# Mutations in a minibinder against the phosphatase KdsC

The target was bacterial 3-deoxy-D-manno-octulosonate 8-phosphate phosphatase, KdsC.

Target sequence: MIKAVLLDIDGVLTNGKVIVDSQGNEFKSIDFKDIDAVFEMKRRGIKIGLLTGETTPITLFFKERFKPDFFYNGCKNKPAALAEIMEQSGISADEICYAGDGKYDIQIMKLVKYAASPANAIPEVKEISNILLERNGGDGCVWELMEKLQEKMNVH

Starting binder: MVSEDELDPEVAVRLLRNLKRRLKRAKKAGEKPKPSKSAEKFAKEVSNSSDPRVRELLREYRELLAQ

All structures and binding outcomes here were predicted by computer, and none was measured.

## Lys37Val

When Lys37Val was introduced into the starting binder, predicted binding improved. The lysine, in the binder's second helix, had only grazed target Asp94. Valine hydrogen-bonded to Asp94 through its backbone and packed against target Lys113, perhaps a more comfortable neighbor for an uncharged residue. Binder Ser38 also gained contacts, and Leu7 replaced Leu15 against target Leu111. This mutant became the incumbent.

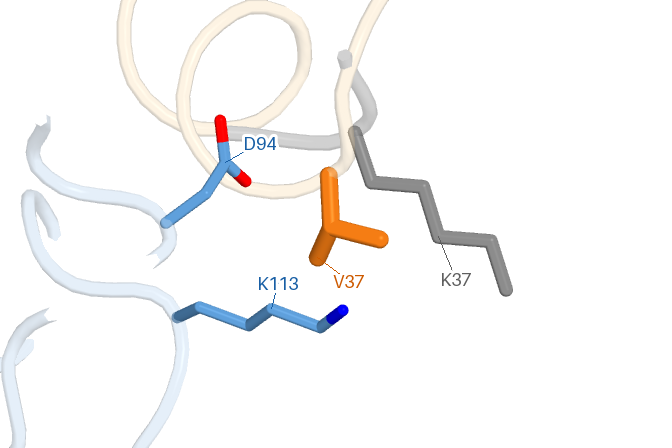
Lys37Val beside Asp94 and Lys113, with the old side chain gray, the new one orange and target residues blue. Each close-up shows one of several predicted models, with close polar atoms joined by dashes; a bond that most other predictions lack is treated as absent in the text.

## Asn18Phe

Introduced into the incumbent, Asn18Phe impaired predicted binding. The asparagine, in the first helix, had scarcely reached target Met86 and Glu87; the ring packed on both, plus Gly90 and Ser92. However, binder Val37 lost its hold on the target, and Arg22 lost a hydrogen bond to the target's Ile91 backbone, which may have outweighed the added packing.

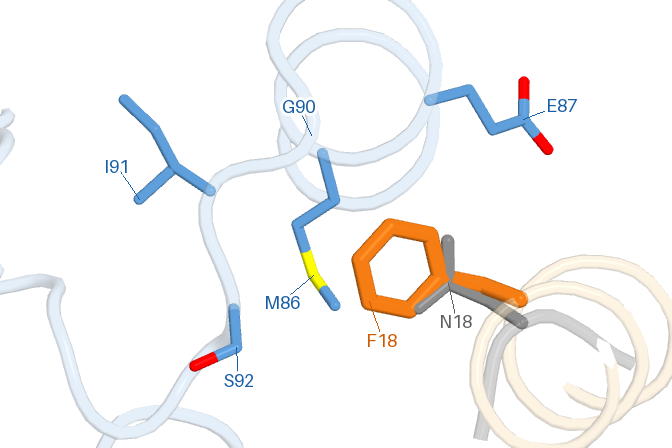
Asn18Phe with target Met86, Glu87, Gly90, Ile91 and Ser92.

## Pro33Ile

Where Pro33Ile was made, computed affinity slipped. Neither side chain at this loop position touched the target steadily, yet the Val37 contacts and the Arg22 hydrogen bond again disappeared. Proline's rigidity may have helped to position the nearby second helix.

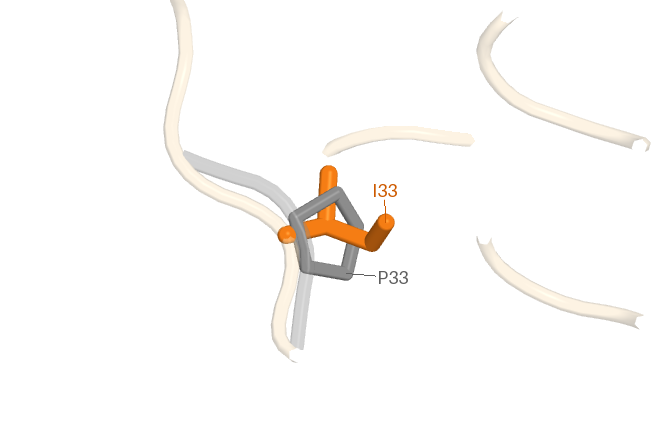
Pro33Ile, with no target residue near enough to draw.

## Ser38Gly

Put simply, Ser38Gly made the modelled binder stick far less tightly. Serine, early in the second helix, had packed on target Ala93 and Asp94 and hydrogen-bonded to Asp94 through both backbone and side chain. The mutant could not be placed reliably, probably because glycine lacks the hydroxyl and tends to loosen helices.

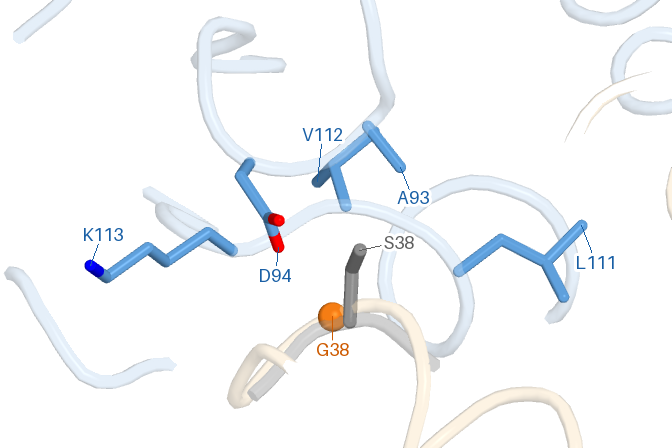
Ser38Gly with target Ala93, Asp94, Leu111, Val112 and Lys113.

## Lys41Val

The Lys41Val mutant showed a large loss of predicted affinity. From the second helix, lysine had packed on target Lys110 and hydrogen-bonded to the backbone of Met109 and Val112, where a target helix ends. Exposed carbonyls at a helix end welcome an amino group, which short, nonpolar valine cannot supply. No dependable bound arrangement emerged.

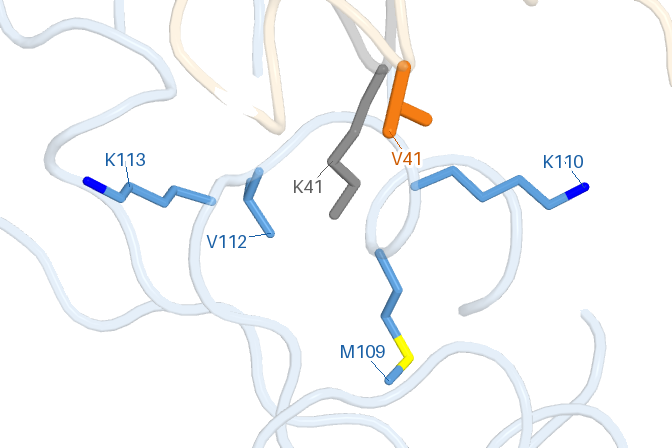
Lys41Val with target Met109, Lys110, Val112 and Lys113.

## Glu4Arg

The model indicated that Glu4Arg weakened the interface. Arginine preserved this loop residue's backbone hydrogen bond to target Gln107, but brought a positive charge close to target Lys103. Repulsion was the likely cost.

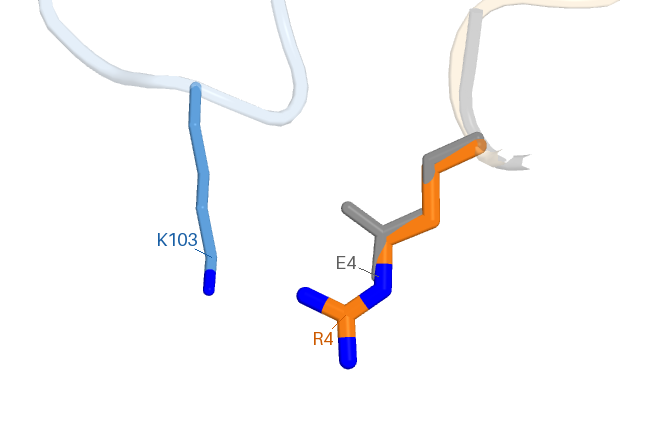
Glu4Arg near target Lys103.

## Asp8Leu

When Asp8Leu was introduced into the incumbent, predicted binding weakened. The aspartate, in the loop before the first helix, had hydrogen-bonded to target Asn77, whereas leucine, with no polar group to offer, merely brushed it. Hydrogen bonds from binder Arg22 and Val37 were also lost.

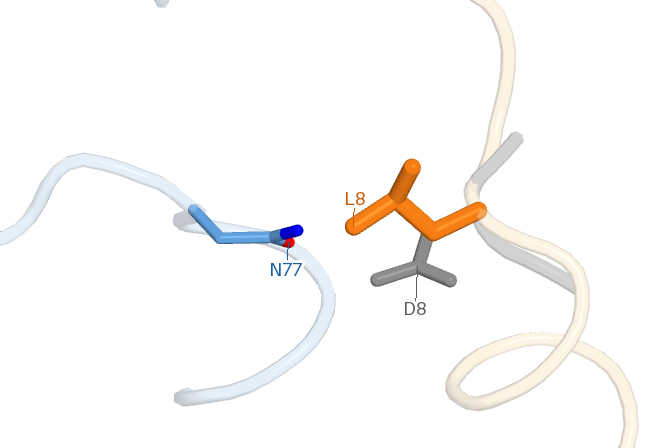
Asp8Leu beside target Asn77.

## Phe42Tyr

In this binder, Phe42Tyr severely impaired predicted binding. Phenylalanine, in the second helix, had packed on target Leu111. Tyrosine reached Ala93 as well, but binder Leu15 shifted from target Met86 to Leu111, and Arg22 and Val37 lost hydrogen bonds. The added hydroxyl may have been too polar or bulky for this patch.

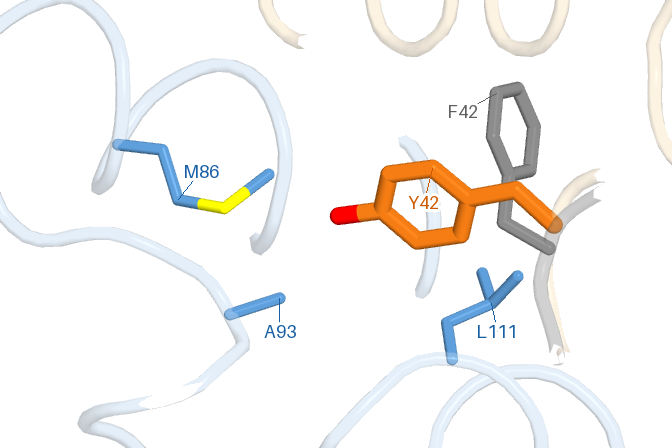
Phe42Tyr with target Met86, Ala93 and Leu111.

## Leu15Arg

With Leu15Arg, computed affinity fell steeply. Leucine had projected from the first helix onto target Ala83 and Met86, whereas the mutant had no credible docking position. A long, charged side chain was presumably hard to bury against these nonpolar residues.

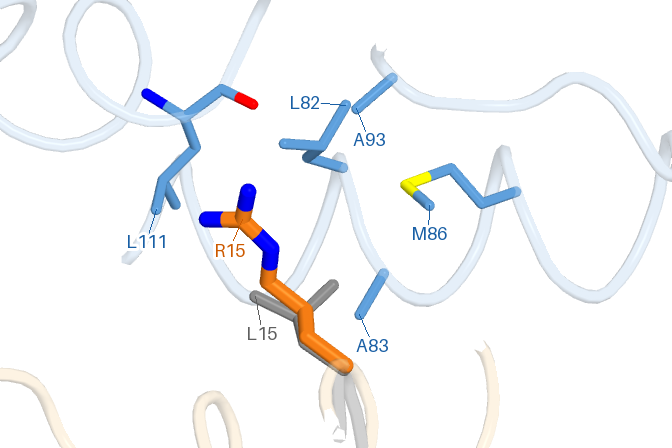
Leu15Arg laid onto the earlier design's pose, with target Leu82, Ala83, Met86, Ala93 and Leu111.

## Phe42Leu

In short, Phe42Leu made the modelled binder stick more tightly. Leucine made only glancing contact with target Leu111, less than phenylalanine had, but binder Leu15 and Glu45 now packed on that residue. A smaller nonpolar side chain may have let its neighbors settle closer, although Ser38 lost its hydrogen bond to the target's Asp94 backbone. The double mutant Lys37Val/Phe42Leu became the incumbent.

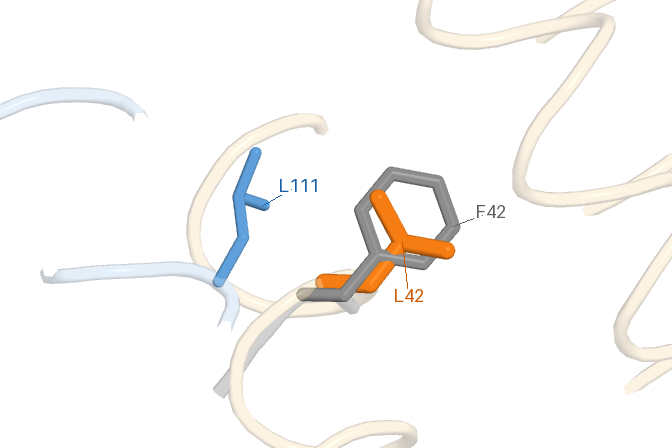
Phe42Leu beside target Leu111.

## Leu42Lys

The Leu42Lys mutant registered a large drop in predicted affinity. Although leucine had made little contact with target Leu111, replacing it with lysine left no trustworthy model of the complex. Together with tyrosine's result, this suggested that the position tolerated polar groups poorly.

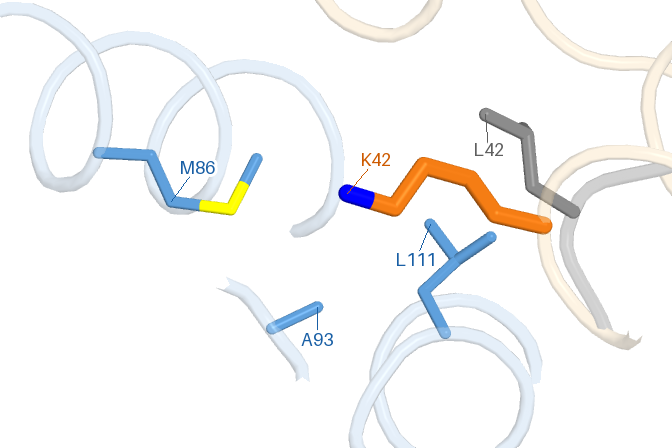
Leu42Lys with target Met86, Ala93 and Leu111.

## Leu7His

According to the model, Leu7His weakened the interface. From the binder's opening loop, leucine had packed on target Pro79 and Leu111. Histidine kept Leu111 but exchanged Pro79 for Gln107, its polar ring probably being a poorer match for the nonpolar pair.

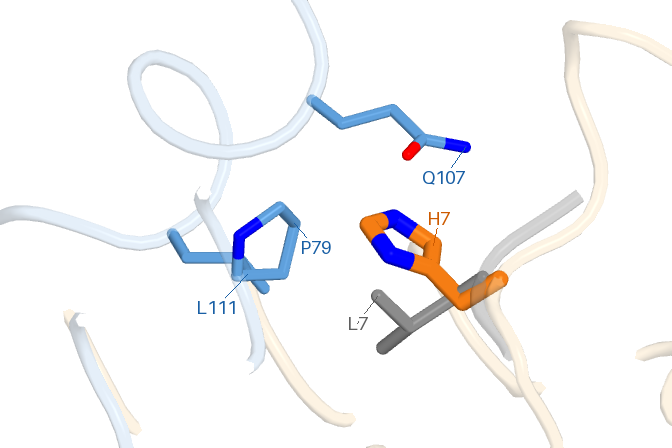
Leu7His with target Pro79, Gln107 and Leu111.

## Arg22Glu

Once Arg22Glu was introduced, predicted binding weakened. Both side chains packed from the first helix onto target Ser92, so the local contacts did not explain the loss. Elsewhere, binder Arg14 and Asn18 gained contacts around target Glu87, while Leu15 left target Met86 and Glu45 left Leu111, hinting at a shift away from the nonpolar patch.

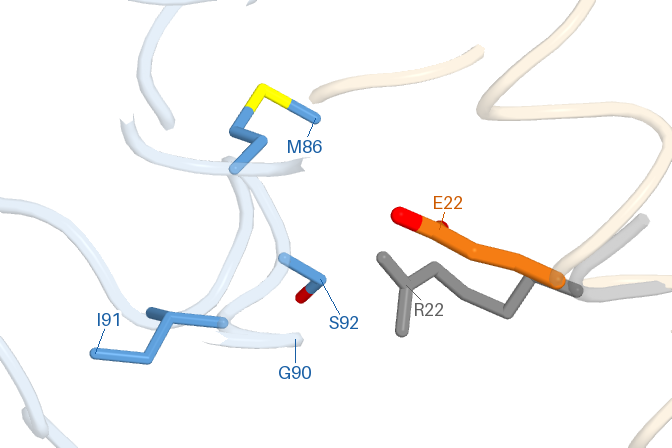
Arg22Glu with target Met86, Gly90, Ile91 and Ser92.

## Asn18Phe in the Leu42 background

Introduced into the double mutant, Asn18Phe had essentially no effect on predicted binding. The ring replaced asparagine's faint contacts with packing on target Met86, Gly90 and Ser92, while binder Glu45 lost touch with target Leu111. Val37 kept its contacts this time, possibly explaining why the earlier penalty did not recur. The incumbent stayed.

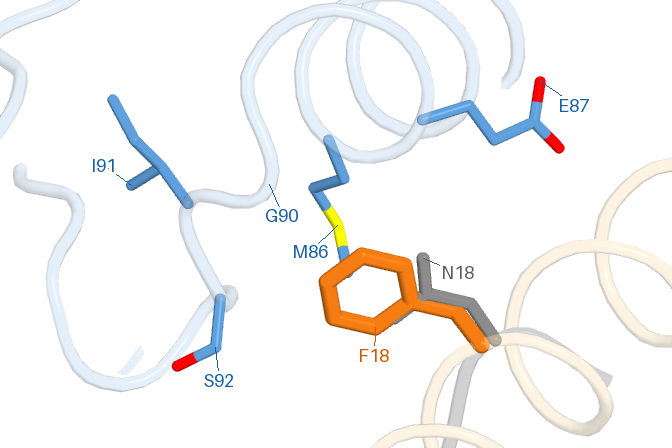
Asn18Phe in the Leu42 background, with target Met86, Glu87, Gly90, Ile91 and Ser92.

## Glu4Ser

Where Glu4Ser was made, computed affinity was preserved. Serine kept the backbone hydrogen bond to target Gln107, suggesting that glutamate's negative charge was dispensable. The mutation was not carried forward.

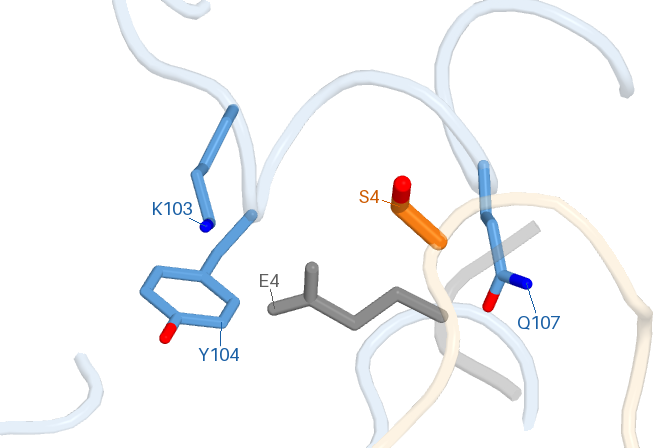
Glu4Ser with target Lys103, Tyr104 and Gln107.

## Arg21Lys

Put simply, Arg21Lys left the modelled binder sticking about as before. Arginine, in the first helix, had only skimmed target Glu87, and lysine made no lasting contact, so little was at stake. Binder Asp5 gained a backbone hydrogen bond to target Gln107, but the incumbent was retained.

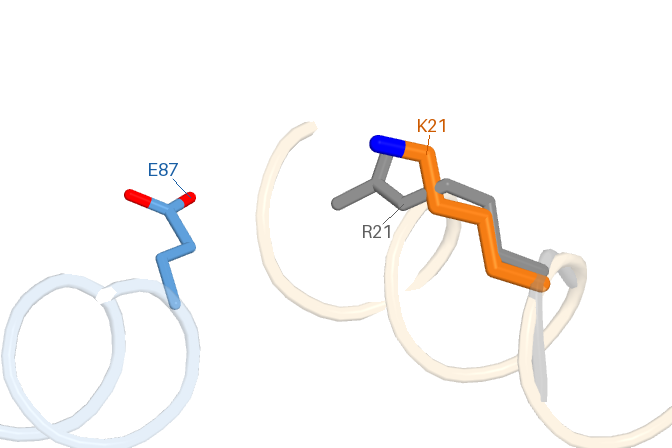
Arg21Lys near target Glu87.

## Glu6Asp

The Glu6Asp mutant matched the incumbent's predicted affinity without displacing it. Both loop residues hydrogen-bonded to target Gln107 through the backbone, which a shorter side chain need not disturb. Binder Asp5 again added a similar bond.

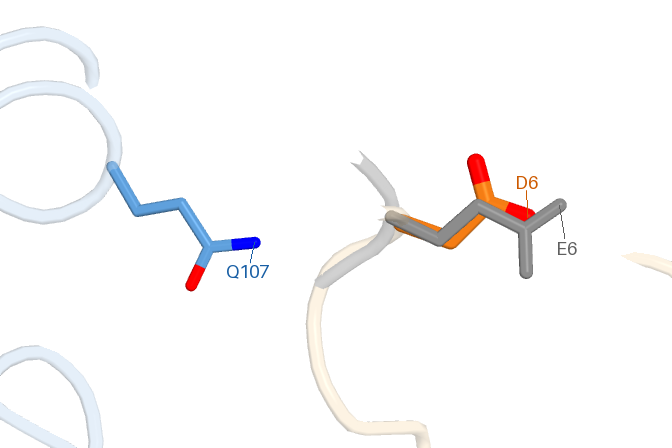
Glu6Asp beside target Gln107.

## Glu4Leu

In the model, Glu4Leu left the interface about as strong as before. Leucine packed on target Lys103 and Tyr104, while the backbone hydrogen bond to Gln107 passed from this position to binder Ser3. The rearrangement brought no clear advantage and was not kept.

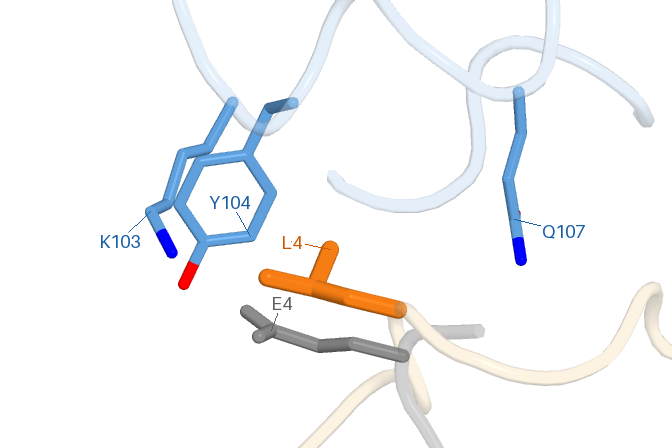
Glu4Leu with target Lys103, Tyr104 and Gln107.

## The resulting design

The best design was Lys37Val/Phe42Leu, which had a confidently modelled interface and was predicted to bind far better than the starting binder.

Final sequence: MVSEDELDPEVAVRLLRNLKRRLKRAKKAGEKPKPSVSAEKLAKEVSNSSDPRVRELLREYRELLAQ

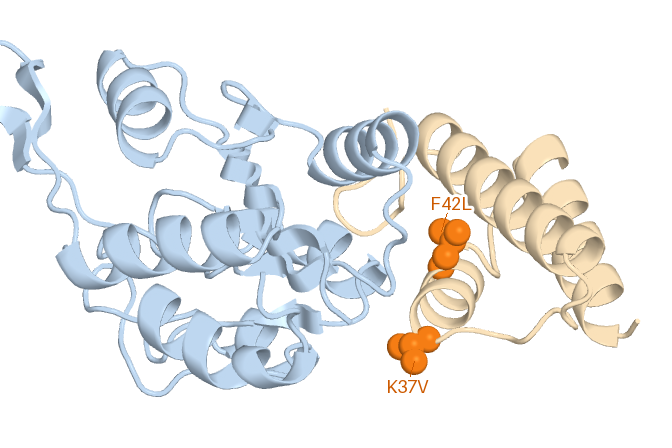
The final complex, with the target pale blue, the binder pale orange and the mutated side chains as orange spheres.

## What KdsC asks of a binder

The predictions favored nonpolar cover for the target's Pro79, Ala80, Ala83, Met86 and Leu111, supplied by binder Leu7, Val11 and Leu15, with Leu42 close by. Position 42 did better with leucine than phenylalanine. Charge at 15 or 42 and tyrosine at 42 were especially costly, and histidine at 7 was also disfavored.

Around this patch, the models favored specific polar partners: Ser38 for target Asp94, Lys41 for the target backbone near Val112, and Asp8 for target Asn77. Binder Arg14 also formed a salt bridge with target Glu87, although it was never mutated. Valine was preferred to lysine at 37, arginine to glutamate at 22, and proline to isoleucine at 33.

Binder positions 4 and 6, which held target Gln107 through their backbones, tolerated some change, as did position 21. Even so, the predictions argued against a positive charge facing target Lys103, and offered no reward for an aromatic ring at position 18.